# Exploring a nanobody interface with a Flavobacterium protein

The target, a recombinase domain-containing protein from Flavobacterium (possibly a single domain of it): MINAALKKKIVTTLGKQYSGKIIEYLNKNGVYNQKGEPYSASSIQNIVGGRKNETVESHILNLLASEQKRLKLLKIKKSKIIKNK

The starting binder, a 118-residue nanobody: QVQLVESGGGLVQAGGSLRLSCAASRSDVTLISIGWYRQAPGKQRELVADIFLEALTDYADSVKGRFTIARDNAKNTAYLQMNSLKPEDTAVYYCNAHDRRNLGKELWGQGTQVTVSS

Structure prediction before any mutation:
Amino acid sequence: MINAALKKKIVTTLGKQYSGKIIEYLNKNGVYNQKGEPYSASSIQNIVGGRKNETVESHILNLLASEQKRLKLLKIKKSKIIKNK
Amino acid sequence: QVQLVESGGGLVQAGGSLRLSCAASRSDVTLISIGWYRQAPGKQRELVADIFLEALTDYADSVKGRFTIARDNAKNTAYLQMNSLKPEDTAVYYCNAHDRRNLGKELWGQGTQVTVSS
Repeated sequence: MINAALKKKIVTTLGKQYSGKIIEYLNKNGVYNQKGEPYSASSIQNIVGGRKNETVESHILNLLASEQKRLKLLKIKKSKIIKNK
Repeated sequence: QVQLVESGGGLVQAGGSLRLSCAASRSDVTLISIGWYRQAPGKQRELVADIFLEALTDYADSVKGRFTIARDNAKNTAYLQMNSLKPEDTAVYYCNAHDRRNLGKELWGQGTQVTVSS
């Protein structure tokens, strides 16, 4: 289950619009609810708020790791441009 | 059961440096966060630094620019490099981590004393 500290890191990494980003990621990975439909924003908000869903939780962690790597690479590229002008 | 093993504390003069280590007792776990809290006598335990997943770091304002946290995921180990130490950094430093498989449960080390003399 996601606790308050992890929720804060989700918001820091993905922004306040985190549920849309999570839903998009789940859809891209073929992860749907029990009816075979995309997760609703309210379902994602409930899971991020502590409702147990180990599959969605695992995909959220993978999304966070991927986003951190992307932002790190962008920071390195910006640093090189500044230094190597 | 995962244990956190801390090392690297001690006595150092003001302006000196120390490096703390925190290692998981098992290599088959994934720690999503590793960090340090500290507690001085008569004070509440406070966050010093943590690192979440690959790169999201958080530092107490009082240590920014002086302390650096890094992790080696292959060894389930984190390091806290503490530079420009001050007497007010004197505290017991506790390693803290979260296991990917048990997100609601915190792991704590036994603590290591850091003492900074004038």

The site was largely helical, combining target residues L6, K9 and T12 with a stretch from S58 to K69. It offered a nonpolar patch of L6, L61 and L64 alongside polar and positively charged groups. The nanobody met it mainly through its CDR2 and CDR3 loops, while I32 in CDR1 rested against target L61.

Nothing was measured in the lab: all structures were predicted, and each effect was judged from the modelled interface. Each design was made from the best one so far, called the parent, and compared with it. All mutations are in the binder, and numbering is sequential along each chain, not by an antibody scheme.

## 1. D50Q

D50, in CDR2, formed a salt bridge with target K9. Once it became glutamine, binding was expected to fall far below the parent's. No reliable complex emerged. Glutamine can hydrogen-bond but is neutral, so the lost charge pairing was a likely cause.

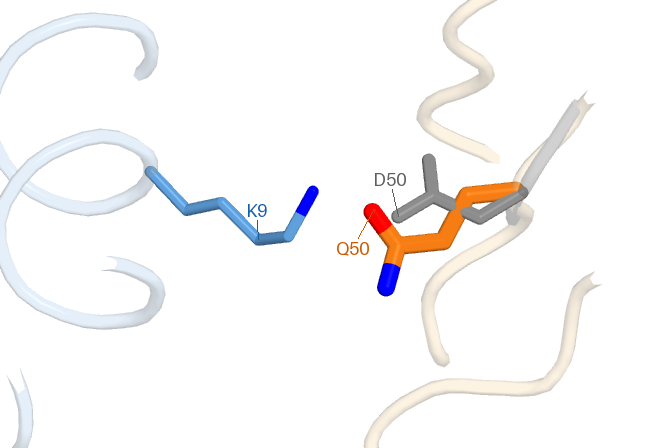
D50Q laid onto the parent's pose near target K9, with the old side chain gray, the new one orange and target residues blue. In every panel, a dashed line is a polar contact in that particular model; the text follows the consensus of the predictions, so the two can differ.

## 2. F52L and R100G

F52, in CDR2, lay against target L6, K9 and L64, and its backbone hydrogen-bonded to Q68. R100, in CDR3, hydrogen-bonded to target S58 and N62 and leaned on L61. Carrying F52L and R100G, the binder had a weaker predicted interaction than the parent. Its placement was uncertain. Losing either the aromatic ring or arginine's hydrogen bonds could have been responsible.

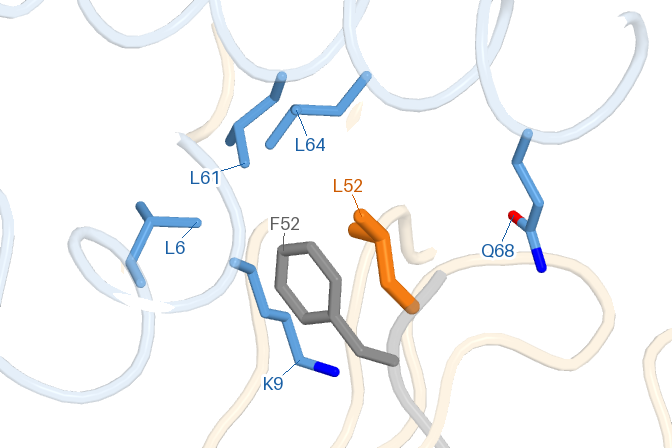
F52L beside target L6, K9, L61, L64 and Q68.

## 3. F52L and L56F

Here F52L, at the target's leucine patch, was paired with a mutation of CDR2's L56, which touched target K9 and T12. With both in place, the model suggested plausibly worse binding and offered no dependable pose. Trading leucine and phenylalanine preserved overall composition, so shape at one or both positions probably mattered.

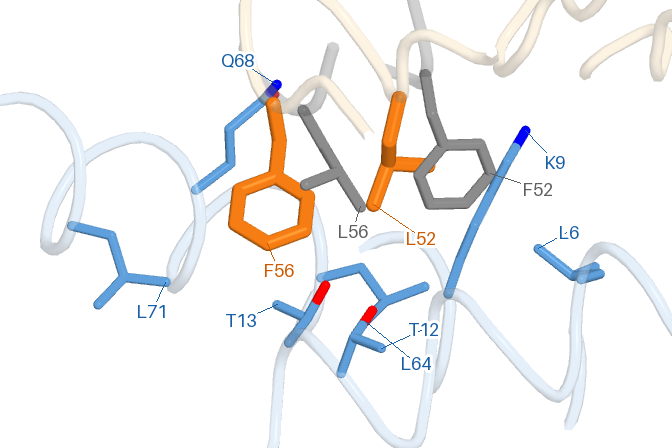
F52L and L56F with target L6, K9, T12, L64 and Q68.

## 4. L53G

L53, in CDR2, sat against target L64 and A65. When glycine replaced it, predicted binding went down sharply. The binder could not be placed with confidence. Glycine removes the nonpolar side chain and frees the backbone, and either effect could have unsettled the loop.

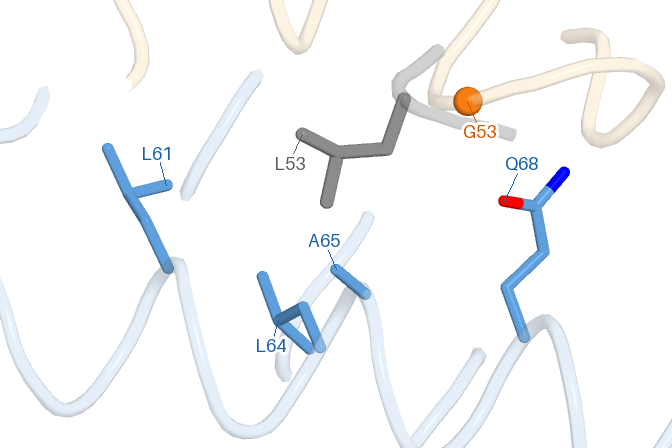
L53G near target L61, L64, A65 and Q68.

## 5. L56R

This design put arginine in place of the leucine contacting target K9 and T12. With L56R, modelled binding dropped steeply, and no trustworthy arrangement was found. A long, positive side chain probably fitted poorly beside a target lysine.

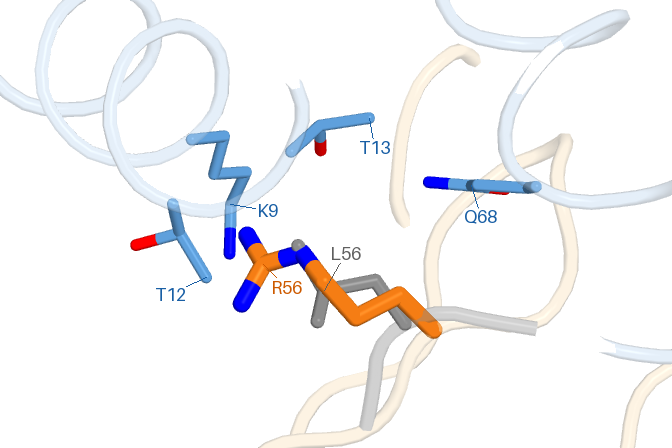
L56R laid onto the parent's pose, with target K9, T12, T13 and Q68.

## 6. L56V

The same leucine, against target K9 and T12, became the smaller valine. Binding was expected to decrease relative to the parent, and the pose was unresolved. Valine is nonpolar too, but it is shorter and branches nearer the backbone, so it may not have reproduced leucine's fit.

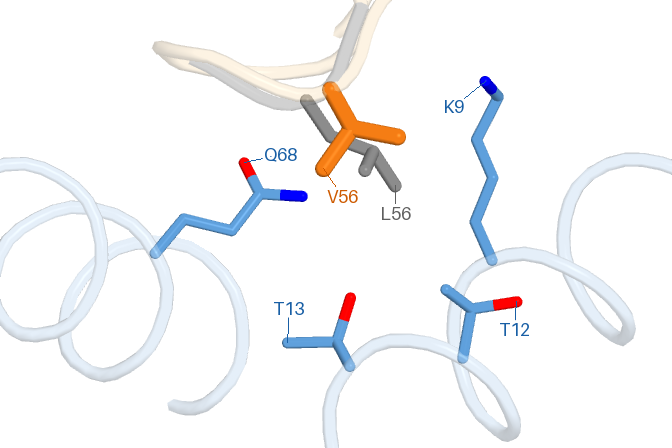
L56V near target K9, T12, T13 and Q68.

## 7. L56F

Phenylalanine now replaced L56 beside target K9 and T12, with F52 untouched. Carrying only L56F, the binder formed a weaker predicted interaction than the parent, without a convincing pose. The ring may have been the wrong shape for this spot. Since L56F was unfavorable alone, the result of design 3 could not be pinned on F52L.

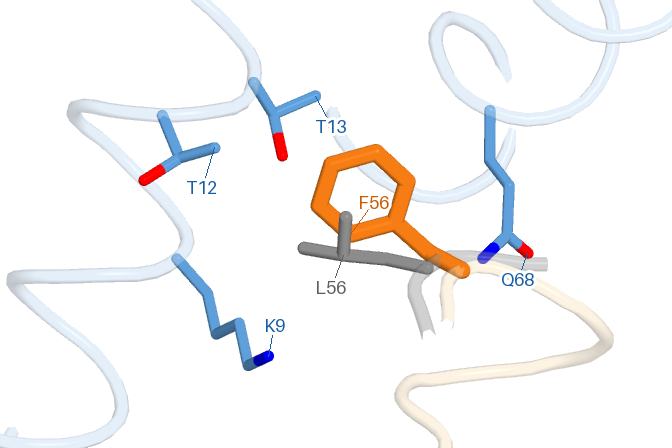
L56F near target K9, T12, T13 and Q68.

## 8. H98N

H98, in CDR3, only grazed target N3. With asparagine in its place, the binder plausibly bound better, according to the model, and this design became the parent. N98 touched target N3 just as lightly, so the contacts did not explain the gain.

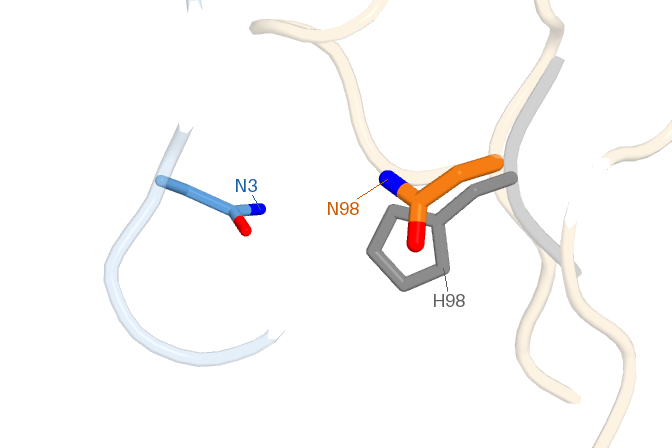
H98N next to target N3.

## 9. D58G

The binder's D58, in CDR2, made marginal contact with target K9. When it became glycine, computed binding went far down. No credible pose remained. Such a light contact hardly accounted for this, but the aspartate may have attracted the lysine at a distance or helped maintain the loop's shape.

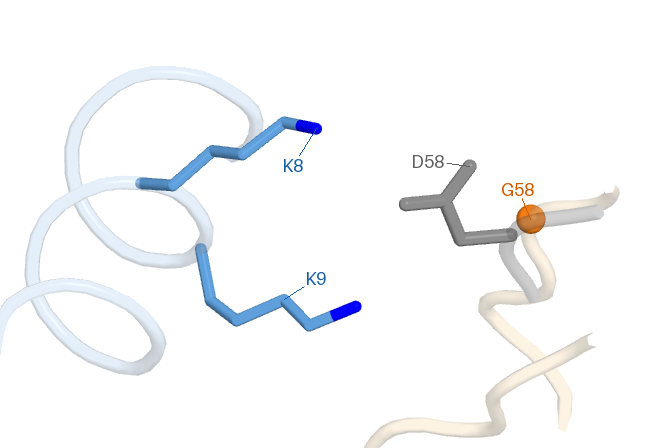
D58G laid onto the parent's pose, near target K8 and K9.

## 10. L103I

L103, in CDR3, nestled against target L6 and L61. With L103I, predicted binding went up, and the mutation was kept alongside H98N. I103 retained target L6, left L61 and reached M1, I2 and E57. The two residues are isomers, so the gain probably came from shape, with the shifted branch suiting the target's nonpolar N-terminal residues.

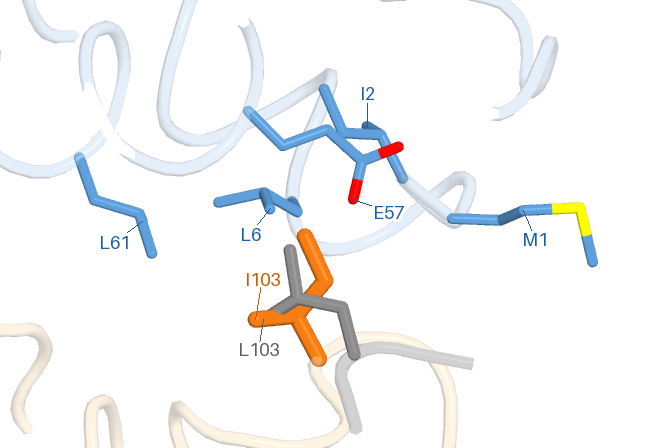
L103I among target M1, I2, L6, E57 and L61.

## 11. E54D

E54, in CDR2, hydrogen-bonded to target Q68 through its backbone. Once it became aspartate, binding was expected to decrease greatly relative to the parent. The model settled on no clear pose. A backbone bond does not explain a side-chain preference, but holding the negative charge closer to the main chain may have disturbed the loop or its approach to the target.

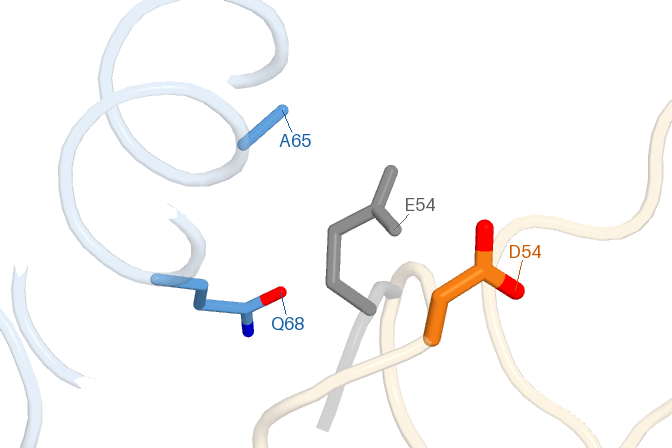
E54D near target A65 and Q68.

## 12. A55F and E106Q

A55, in CDR2, made a backbone hydrogen bond to target Q68, while E106, in CDR3, had no persistent target contact. Carrying A55F and E106Q, the binder formed a stronger predicted interaction, and both were carried forward.

F55 kept the backbone bond and lay against target Q68, K69 and K72, whose long side chains offer methylene groups for a ring to cover. Q106 still made no lasting contact. The added packing was a plausible explanation, but neither mutation was tested alone, and removing a charge could also have contributed.

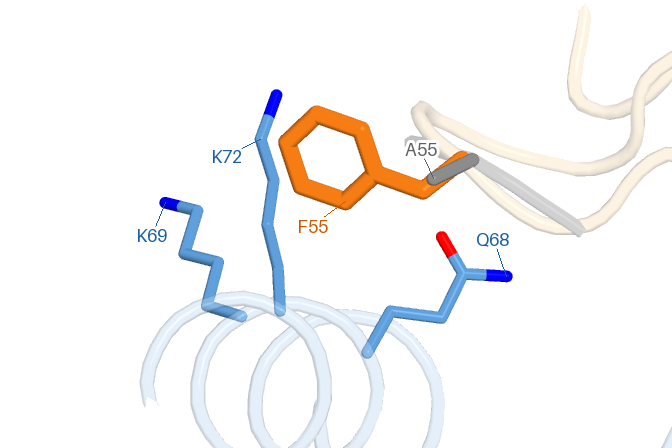
A55F with target Q68, K69 and K72.

## 13. L56I

L56, still touching target K9 and T12, became isoleucine. With this mutation in place, the model pointed to much worse binding. I56 lost both contacts and met target Q68 instead. Together with the arginine, valine and phenylalanine results, this suggested a need for leucine's particular shape. The same swap had been favorable at position 103, so even a conservative mutation depended on its surroundings.

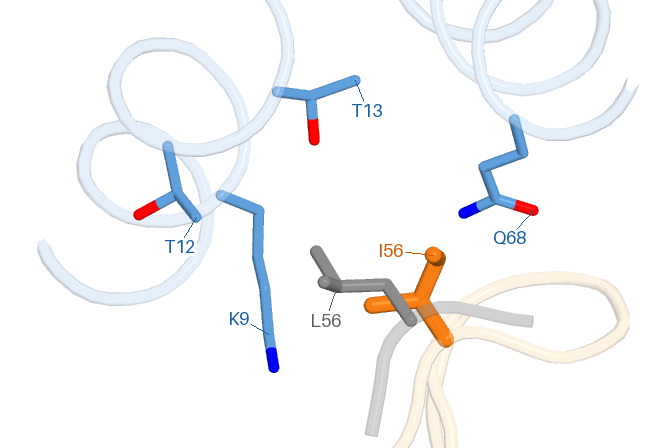
L56I near target K9, T12, T13 and Q68.

## 14. L53M

In this parent, L53 contacted target L64, A65 and Q68. When methionine replaced it, predicted binding stayed about flat, and leucine was retained. M53 kept target L64 and A65 while exchanging Q68 for L61. Unlike glycine, methionine supplied comparable nonpolar bulk, which was probably what the position needed.

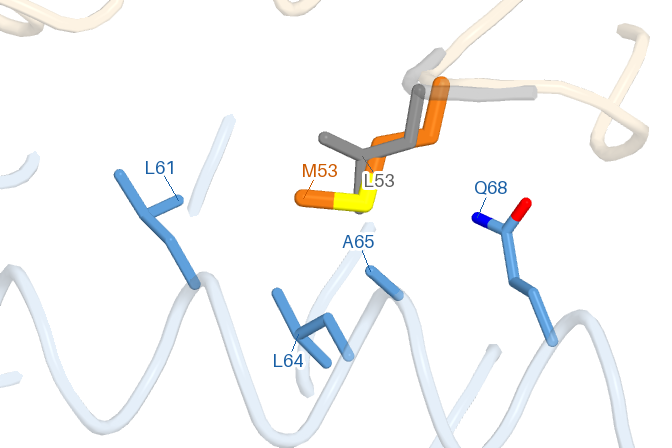
L53M against target L61, L64, A65 and Q68.

## 15. E54L

E54, with its backbone bond to target Q68, now became leucine. With E54L, modelled binding rose, and this design became the parent. L54 preserved the bond and settled against target A65 and K69, although the neighboring L53 lost its contact with Q68.

Leucine and aspartate have similar reach, so shortness alone was unlikely to explain design 11. The position appeared to prefer a nonpolar group, despite the nearby target lysine.

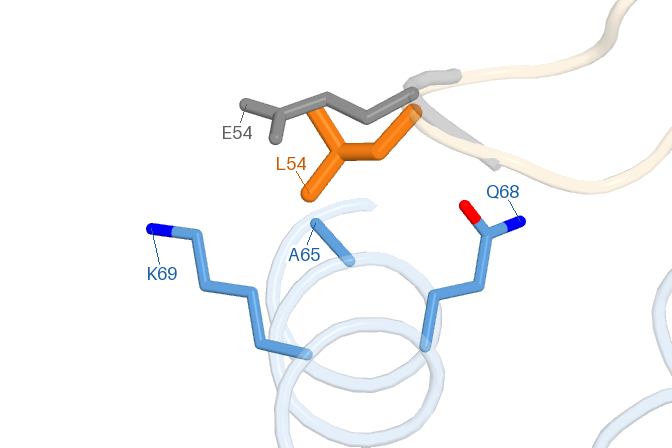
E54L with target A65, Q68 and K69.

## 16. D50R and F52S

D50 still paired with target K9, and F52 covered target L6, K9 and L64 while its backbone bonded to Q68. Once D50R and F52S were introduced, binding was expected to fall far below the parent's. The complex could not be modelled reliably. Arginine put like charge beside the lysine, and serine removed the ring from the leucine patch. Both were plausibly harmful, but their effects were not separated.

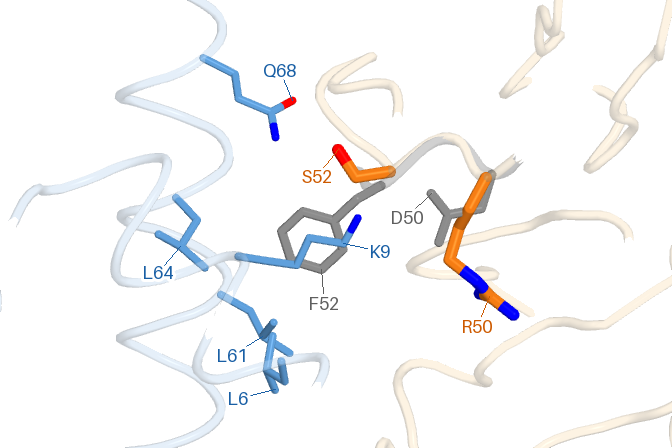
D50R and F52S laid onto the parent's pose, with target L6, K9, L61, L64 and Q68.

## 17. F55Y

F55 lay against target Q68, K69 and K72, with a backbone bond to Q68. Carrying F55Y, the binder had a predicted interaction that roughly matched the parent's, so phenylalanine stayed. Y55 kept the bond and the contacts with target Q68 and K72, but not K69. The added hydroxyl apparently offered no net benefit.

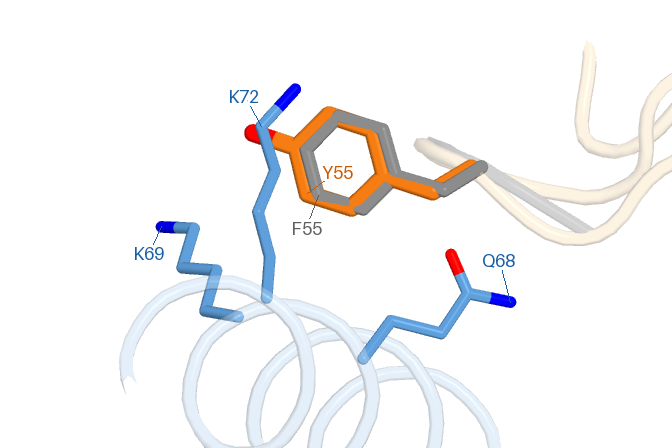
F55Y beside target Q68, K69 and K72.

## What this target wants from a binder

The best design overall was design 15, carrying E54L, A55F, H98N, L103I and E106Q: QVQLVESGGGLVQAGGSLRLSCAASRSDVTLISIGWYRQAPGKQRELVADIFLLFLTDYADSVKGRFTIARDNAKNTAYLQMNSLKPEDTAVYYCNANDRRNIGKQLWGQGTQVTVSS

Its interface was modelled with confidence, and its predicted binding was far better than the starting nanobody's.

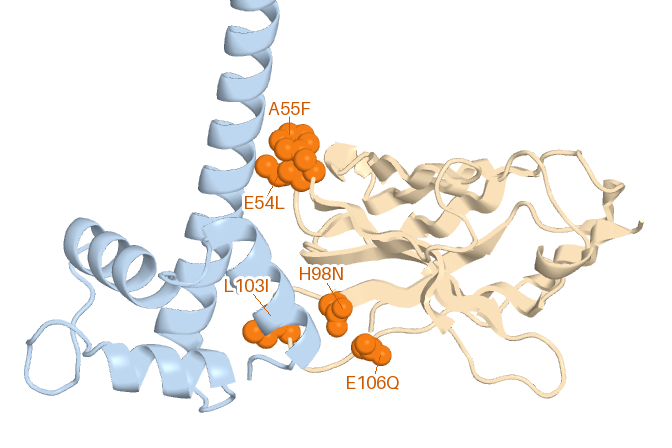
The whole final complex, with the target pale blue, the binder pale orange and side chains that differ from the start as orange spheres.

The predictions favored an interface built around CDR2, with aspartate at binder position 50 to pair with target K9, and leucine at 56 against target T12. Position 53 suited leucine or methionine over target L64 and A65, and 54 favored leucine against A65 and K69. Phenylalanine and tyrosine served about equally at 55, beside target Q68 and K72. The backbones of binder residues 52, 54 and 55 all hydrogen-bonded to target Q68.

In CDR3, the predictions favored isoleucine at 103, toward target M1, I2 and E57, and, for unclear reasons, asparagine at 98. Binder F52 on the leucine patch and R100 at target S58 and N62 looked worth keeping, although neither was mutated alone. Binder I32, against target L61, was never varied.

The predictions argued against removing the negative charge at binder position 50, placing glycine at 53 or 58, using aspartate at 54, or replacing L56, even with a close relative.